# Nanobody design against a DUF7674 protein

The target is a DUF7674 domain-containing protein from Bacteroidota.

Target sequence: MNDFEKLDIFISKIVKDKLYEMVPEYSYYENEETGIYFFMNEFTSALIDEIEQSQSNKFIDNSFEFINSLGESHNLEIVNIVKVGVLEILYTSEKLKREKIEELLSEKLKPIFRSFSKYYY

Starting nanobody, numbered sequentially: QVQLQESGGGLVQPGGSLRLSCAASGRTDSIYDMSWFRQAPGKEREFVAVAFWDLGAAFYADSVQGRFTVSRDDAKNTVYLQMNSLKPEDTAVYYCAIRETGSPYGEYDYWGQGTQVTVSS

Predicted complex (target, then binder):
């Protein structure tokens, strides 16, 4: 494994560790080979289910704080993980209202979220 | 449109220490990773370390892990490489490099001129 492949694994670990730190309500069994996009897709799926059920706001609040904190990154790989691993799934979910989701996003993430209108109805 | 200036190289005995600096100037509004590379005579340029400005984290090549430390000064757009426990194998020209494009790895847009580090008894 070359140094750049190791770097990708390292970045993935940073994102995963930050999720567990900021969103202690989320539990997910993973192994060290779980890909970051699959991991984030599973997280986003759990978030969508919670939003649809309206059962707990602590998980929802912490999840958006986590998402928005990653969006402040100047590291484009991390922003892309948020864009593709989270925002695209939120945008295309039939269970959610896009306008409500947009209101929960940081000013940096709002235009990224809106940009999906170029590809989806 | 970014200029990089390395400094701090020199001649040092095995087991000694040096601190390299890389100062960035010019248009820096899209820069988020500053990396160190090195090239020994007759060898290909190799990755040494990267500092992630907004994550407070750094990643190191295996050959320098535990001996080298990166740090940053955001106000000065400067990254430092503290090199401890230096070995003759560390002898190289050290370069700093910056990615603007957000490529996962391997694509660096700007390179410094390099600073020579020589570890010799």
């Amino acid at each position: 494994m070359n140094d750049f492949e190791k770097l990708d694994i390292f970045i993935s670990k940073i994102v995963k560790d930050k999720l567990y730190e900021m969103v202690p309500e989320y539990s997910y069994y993973e192994n060290e080979e779980t890909g970051i996009y699959f991991f984030m897709n599973e997280f986003t799926s759990a978030l969508i289910d919670e939003i649809e059920q309206s059962q707990s706001n602590k998980f929802i609040d912490n999840s958006f704080e986590f998402i928005n904190s990653l969006g402040e990154s100047h590291n484009l790989e991390i922003v892309n993980i948020v864009k593709v691993g989270v925002l695209e799934i939120l945008y295309t979910s039939e269970k959610l209202k896009r306008e409500k989701i947009e209101e929960l996003l940081s000013e940096k993430l709002k235009p990224i979220f809106r940009s999906f209108s170029k590809y989806y109805y | 449109q970014v200029q990089l200036q390395e400094s701090g190289g020199g001649l040092v005995q095995p087991g000694g220490s040096l601190r390299l600096s890389c100062a960035a100037s010019g248009r820096t509004d899209s820069i988020y990773d500053m990396s160190w590379f090195r090239q020994a005579p007759g060898k290909e340029r190799e990755f040494v370390a990267v500092a992630f400005w907004d994550l407070g984290a750094a990643f190191y090549a295996d050959s320098v892990q535990g001996r080298f430390t990166v740090s940053r000064d955001d106000a000065k757009n400067t990254v430092y490489l503290q090199m401890n426990s230096l070995k003759p194998e560390d002898t190289a020209v050290y370069y700093c490099a910056i990615r603007e494009t957000g490529s996962p790895y391997g694509e660096y847009d700007y390179w410094g001129q390099g600073t020579q580090v020589t570890v010799s008894s």

All structures and effects on binding here are computational predictions, not measurements.

## CDR3 and the CDR2 surface

Problem: What does Ile31Tyr + Ala58Val + Pro104Tyr do? Binder Ala58 grazes target Phe10, while Ile31 and Pro104 make no lasting contact.

Solution: The variant scores above the start and becomes the best design so far. Tyr104 in CDR3 reaches target Leu7, Ile11 and Glu77, while the other mutations add no contacts. The ring probably covers exposed hydrophobic surface, though its effect is not isolated.

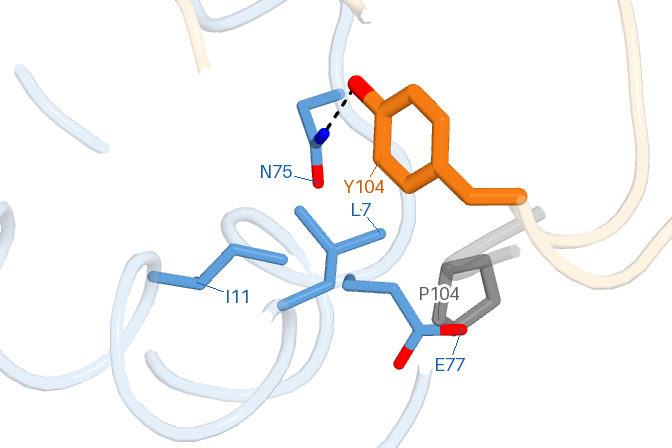
Pro104Tyr near target Leu7, Ile11, Asn75 and Glu77, with the old side chain gray, the new orange and the target blue. Here and below, any dashes link polar atoms that lie close in one sampled model; the text goes by what most predictions agree on, which may be fewer bonds.

Problem: How does Tyr32Leu + Leu55Val fare? Binder Tyr32 rests on target His74, and Leu55 on target Ile14 and Ile78.

Solution: The pair is predicted to be harmful, and yields no reliable placement. Losing a ring or shortening the leucine could each loosen the fit.

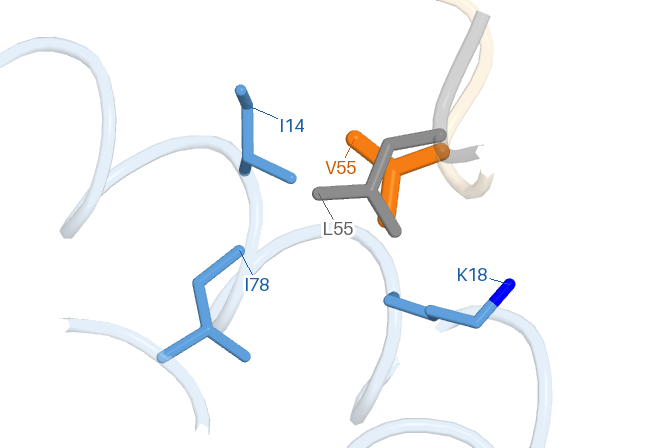
Leu55Val near target Ile14, Lys18 and Ile78.

Problem: What follows from Val50Glu + Phe59Ile + Tyr104Trp? Binder Val50 brushes target Leu7, Phe59 lies against target Lys6, Leu7 and Phe10, and Tyr104 meets target Leu7, Ile11 and Glu77.

Solution: This scores far below the best design so far. The binding geometry is uncertain, but a charge beside leucine and two reshaped aromatic contacts are plausible costs.

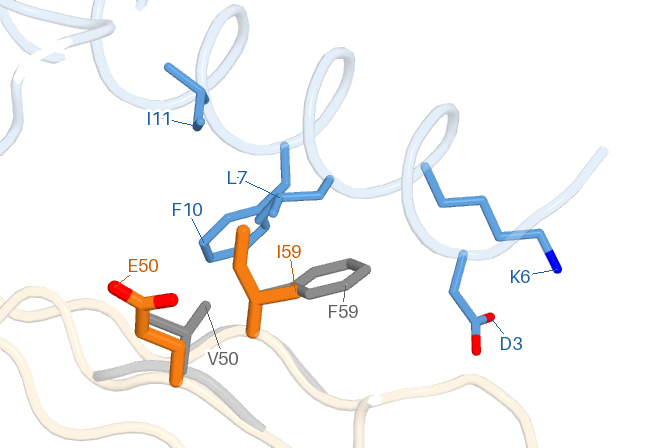
Phe59Ile and Val50Glu near target Lys6, Leu7 and Phe10.

Problem: And Ala57Lys + Phe59Val + Glu100Phe? Binder Ala57 contacts target Phe10 and Ile14, Phe59 covers target Lys6, Leu7 and Phe10, and Glu100 has no steady partner.

Solution: The predicted effect is harmful, with no dependable model of the complex. Lysine may suit the hydrophobic patch poorly, and valine offers less surface than phenylalanine.

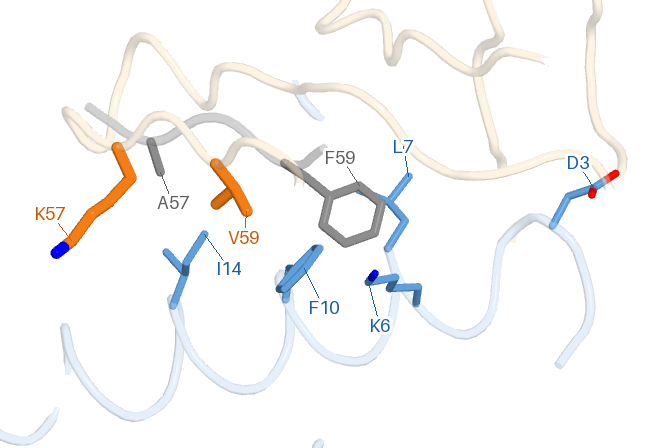
Phe59Val and Ala57Lys near target Leu7, Phe10 and Ile14.

## Around the target's Ser73–Asn75 loop

Problem: What comes of Met34Ile + Asp54Asn? Binder Met34 has no steady contact, while Asp54 touches target Ser73 and hydrogen-bonds to the target's His74 backbone.

Solution: Predicted to be helpful, both mutations are carried forward. Asn54 only skims target Lys18, Ser69, Glu72 and Ser73, but binder Phe52 gains target Ile78 and Leu55 gains target Lys18. Removing a negative charge near Glu72 may let CDR2 settle, although Ile34 could also contribute.

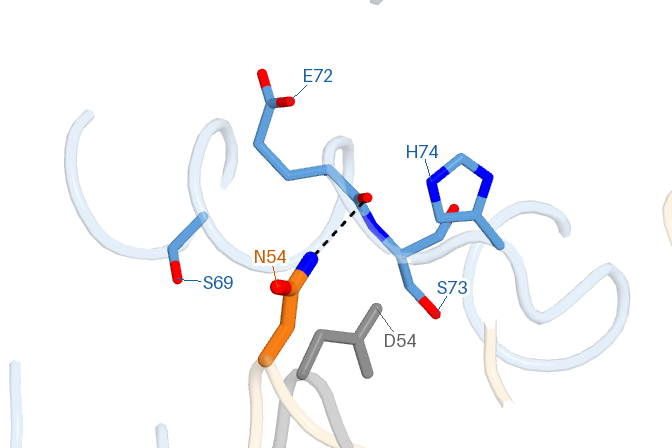
Asp54Asn near target Ser69, Glu72, Ser73 and His74.

Problem: Where does Phe52Leu + Ala57Val + Glu107Pro lead? Binder Phe52 spans target Leu7, Phe10, Ile11, Ile14, Asn75 and Ile78. Ala57 meets target Phe10 and Ile14, and Glu107 has no steady partner.

Solution: The variant scores far below the best design so far. Val57 keeps alanine's contacts and Pro107 adds none, but Leu52 retains only target Phe10 and Ile11. Leucine seems too small to replace the ring.

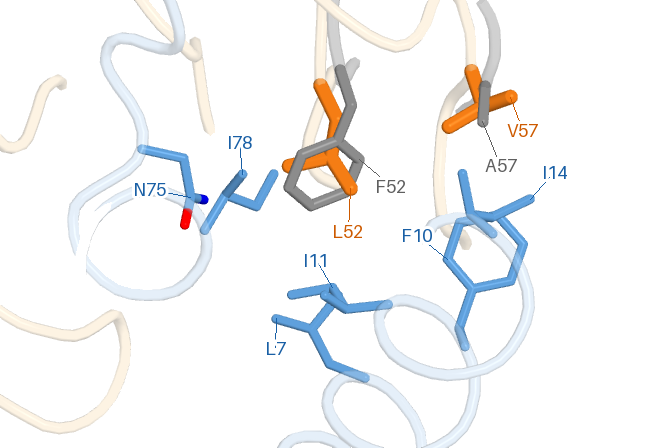
Phe52Leu and Ala57Val near target Leu7, Phe10, Ile11 and Ile14.

Problem: What about Asp29Gln + Tyr32Asn + Tyr104Met? Binder Asp29 grazes target His74 and Tyr32 leans on it. Tyr104 now touches target Leu7 and hydrogen-bonds to target Asn75.

Solution: Together they are predicted to be harmful. Asn32 still meets His74, but Gln29 and Met104 hold no steady contacts. Methionine lacks tyrosine's ring and hydroxyl, which may account for the loss.

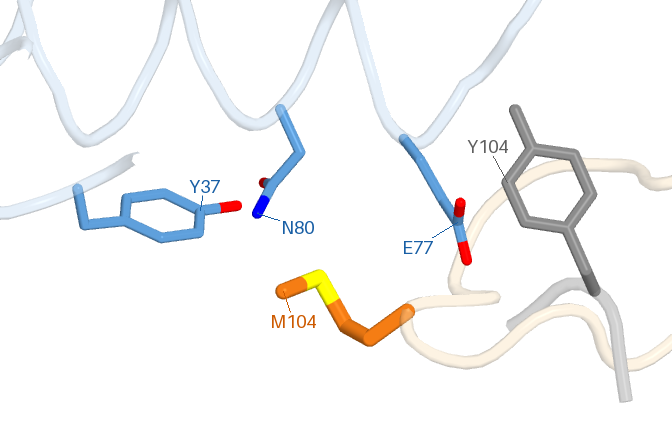
Tyr104Met with target Tyr37, Glu77 and Asn80.

Problem: How does Asn54Asp + Tyr104Pro + Tyr105Arg compare? Binder Asn54 lightly touches target Lys18, Ser69, Glu72 and Ser73. Tyr104 engages target Leu7 and Asn75, and Tyr105 lies on target Phe4, hydrogen-bonding to its backbone.

Solution: It scores below the best design so far. Asp54 regains its bond to the target's His74 backbone, and Arg105 forms salt bridges with target Asp8 and Glu77, but Pro104 disengages. The new charge pairs apparently cannot make up for the lost aromatic contacts.

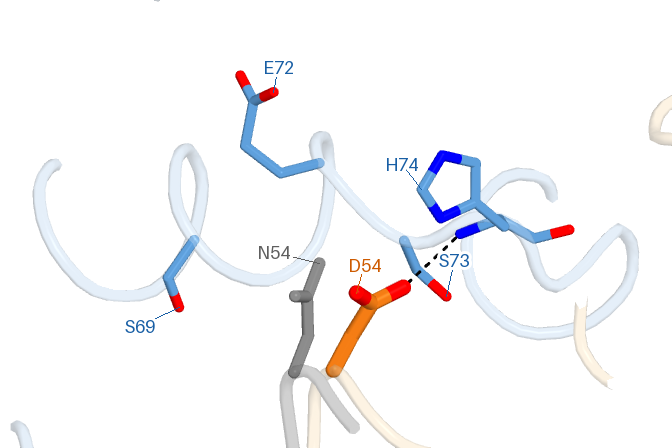
Asn54Asp near target Ser69, Glu72, Ser73 and His74.

Problem: What is the effect of Val58Ser + Thr101Ile? Binder Val58 just reaches target Phe10, and Thr101 just reaches target Leu76.

Solution: The pair is predicted to be very harmful, leaving the binder's position uncertain. Such light contacts do not explain the drop.

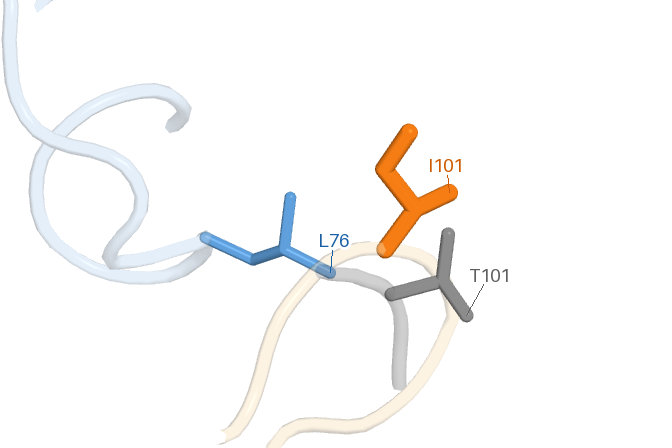
Thr101Ile near target Leu76.

## Binder position 55 and the target's Ile14 patch

Problem: What happens with Phe52Trp + Leu55Phe + Tyr104Leu? Binder Phe52 fills the surface between target Leu7 and Ile78, Leu55 contacts target Ile14 and Lys18, and Tyr104 contacts target Leu7 and Asn75.

Solution: The variant falls far below the best design so far, without a trustworthy placement. Larger rings may crowd CDR2, and Leu104 has no hydrogen-bonding side chain.

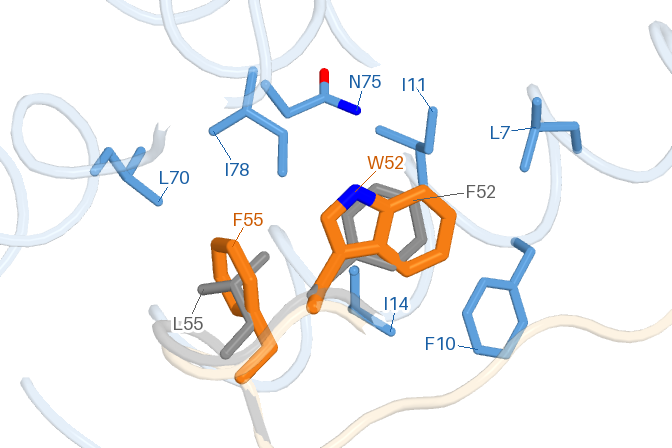
Phe52Trp and Leu55Phe near target Phe10, Ile11, Ile14 and Ile78.

Problem: How does Leu55Ile + Tyr104Pro + Tyr105Arg turn out? Binder Leu55 rests on target Ile14 and Lys18, Tyr104 on target Leu7 and Asn75, and Tyr105 on target Phe4.

Solution: The predicted harm is large, and the binder shifts. Ile55 trades target Lys18 for Ile78, Pro104 disengages, and Tyr32 leaves target His74. Arg105 keeps Phe4 and pairs with target Asp8. The same CDR3 mutations cost less alongside Asn54Asp, so isoleucine's different branching may add a penalty.

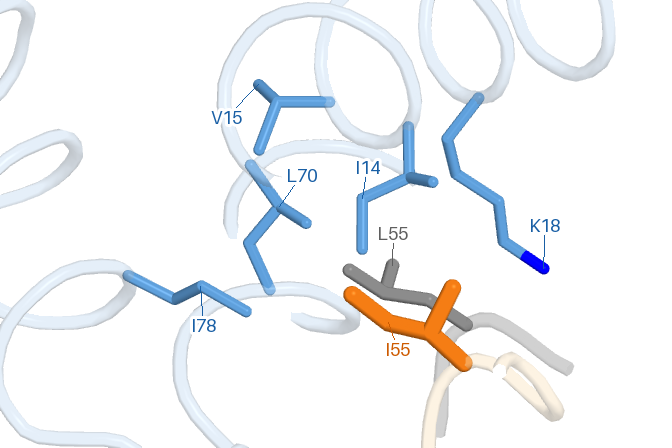
Leu55Ile near target Ile14, Lys18 and Ile78.

Problem: What does Asp33Thr + Leu55Tyr + Glu100Leu bring? Binder Asp33 skims target Ser73, His74 and Asn75, Leu55 meets target Ile14 and Lys18, and Glu100 makes no lasting contact.

Solution: This scores far below the best design so far, and no convincing complex emerges. Tyrosine may be too bulky at 55, though the other mutations could share the cost.

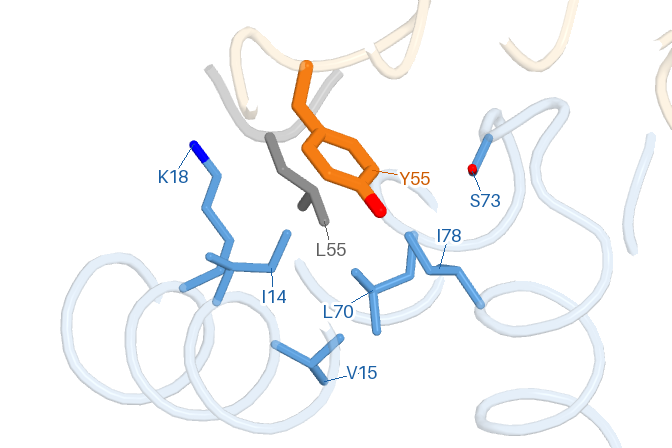
Leu55Tyr near target Ile14, Lys18 and Ile78.

Problem: And Tyr31Phe + Leu55Lys? Binder Tyr31 brushes target His74, while Leu55 sits against target Ile14 and Lys18.

Solution: The combination is predicted to be very harmful. Phe31 gains target Glu72 and a backbone hydrogen bond with His74, but Lys55 loses contact and Phe52 leaves target Ile78. A positive charge probably fits badly between hydrophobic residues and the target's own lysine.

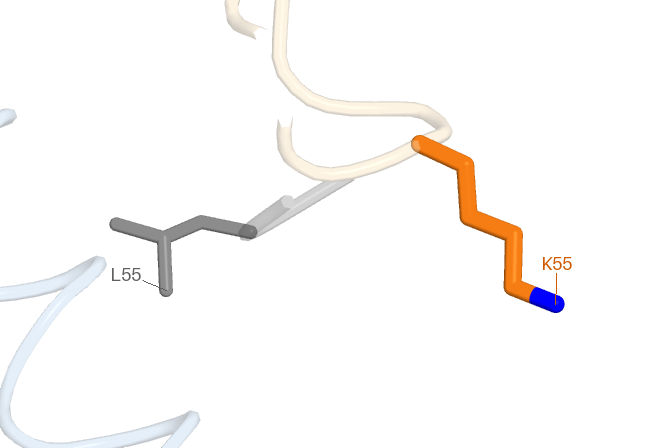
Leu55Lys, with no target residue close enough to draw.

Problem: What results from Phe52Leu + Leu55Val + Tyr104Thr? Binder Phe52 and Leu55 share target Ile14 within a broad hydrophobic contact, and Tyr104 meets target Leu7 and Asn75.

Solution: The variant scores far below the best design so far and cannot be placed reliably. All three side chains shrink, likely leaving gaps.

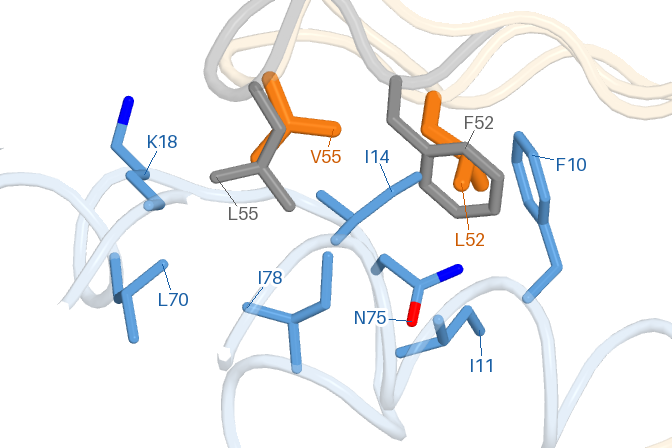
Phe52Leu and Leu55Val near target Phe10, Ile11, Ile14 and Ile78.

## CDR2 and CDR3 along the target's helices

Problem: How does Ala57Val + Arg99Gly + Glu107Pro fare? Binder Ala57 touches target Phe10 and Ile14, Arg99 grazes target His74, Asn75 and Leu76, and Glu107 has no steady partner.

Solution: Predicted to be very helpful, this becomes the best design so far. Val57 keeps the same partners, while Gly99 and Pro107 make no steady contact. Binder Gly102 gains a backbone hydrogen bond to target Asn75 and Phe47 gains target Asp3 and Leu7, although Phe52 releases target Ile14 and Ile78.

Glycine and proline may reshape CDR3 to fit more closely. Ala57Val and Glu107Pro also appeared in a much poorer variant with Phe52Leu, suggesting that any benefit from them depends on Phe52, Gly99 or both.

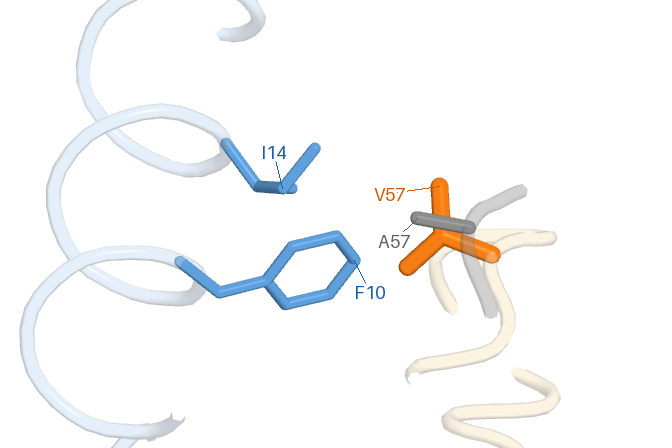
Ala57Val near target Phe10 and Ile14.

Problem: What does Tyr31Ile + Tyr104Pro do? Binder Tyr31 only brushes target His74. Tyr104 now contacts target Leu7, Asp8, Ile11, Asn75 and Glu77, hydrogen-bonding with Asp8 and Glu77.

Solution: Restoring these starting residues scores far below the best design so far. Ile31 makes no steady contact, and Pro104 keeps Leu7, Asn75 and Glu77 but loses Asp8, Ile11 and the hydrogen bonds. Binder Gly102 and Ser103 also let go of target Asn75 and Leu76, so Tyr104 probably anchors the loop.

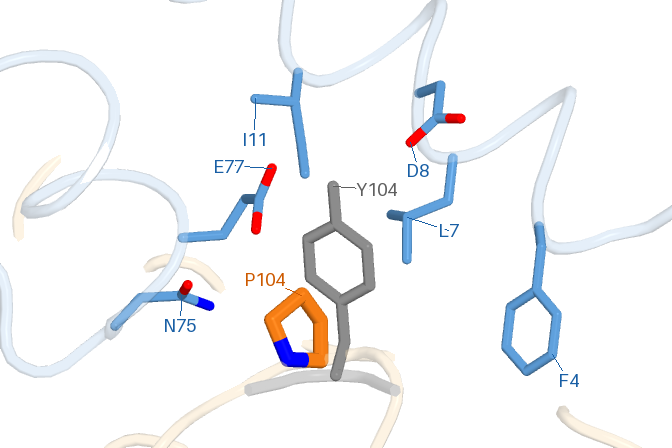
Tyr104Pro near target Leu7, Asp8, Ile11, Asn75 and Glu77.

Problem: What about Phe52Ile + Leu55Met + Val58Met? Binder Phe52 covers target Leu7, Phe10, Ile11 and Asn75, Leu55 meets target Ile14, Lys18 and Ile78, and Val58 grazes target Phe10.

Solution: The set is predicted to be harmful. Ile52 gives up target Leu7 and Phe10 for Ile78, Met55 exchanges target Ile14 for Leu70, and Met58 loses contact. Shape appears to matter here as well as hydrophobicity.

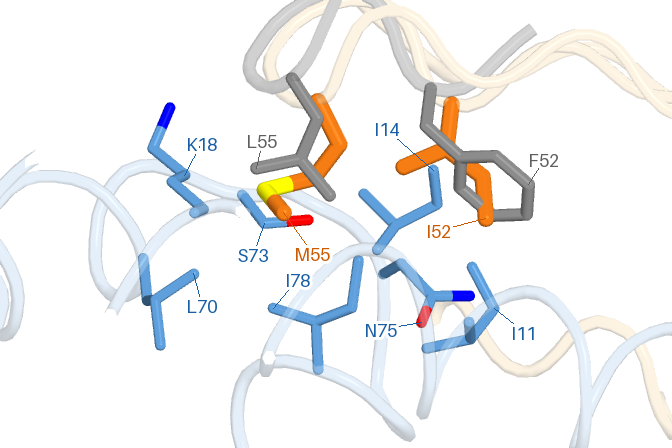
Phe52Ile and Leu55Met near target Ile11, Ile14, Leu70 and Ile78.

## What the target wants

The best design overall carries Ile31Tyr + Met34Ile + Asp54Asn + Ala57Val + Ala58Val + Arg99Gly + Pro104Tyr + Glu107Pro. It scores far above the start, with a confidently predicted interface.

Final sequence: QVQLQESGGGLVQPGGSLRLSCAASGRTDSYYDISWFRQAPGKEREFVAVAFWNLGVVFYADSVQGRFTVSRDDAKNTVYLQMNSLKPEDTAVYYCAIGETGSYYGPYDYWGQGTQVTVSS

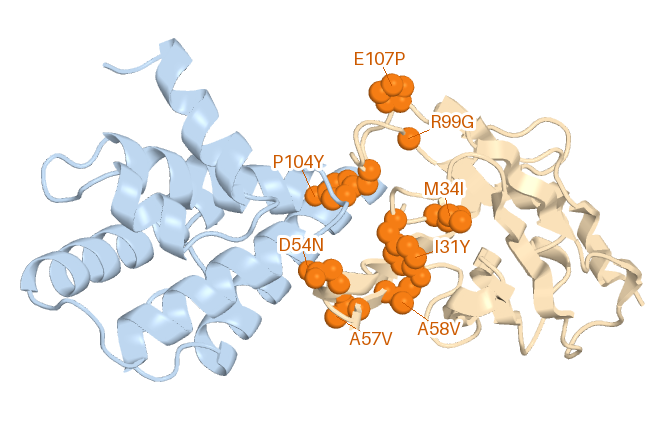
The final complex, with the target pale blue, the binder pale orange and changed side chains as orange spheres.

The predictions favor hydrophobic cover over target Leu7, Phe10, Ile11 and Ile14. On the binder, that means phenylalanine at 52 and 59, leucine at 55 and a small nonpolar residue at 57, supported by framework Phe47 and Val50. At the edges, neutral Asn54 hydrogen-bonds to the target's Ser69 backbone, and Asp62 pairs with target Lys6.

In CDR3 they favor tyrosines at 104 and 105, which combine ring contacts with hydrogen bonds to target Asp8. With Gly99 and Pro107 in place, binder Gly102 and Ser103 lie along target Asn75, Leu76 and Glu77.

The predictions argue against charges at binder positions 50, 55 and 57, against replacing Phe52, Leu55, Phe59 or Tyr104, and against trading aromatic contacts for salt bridges. Every variant combines mutations, so these preferences for individual positions remain inferences.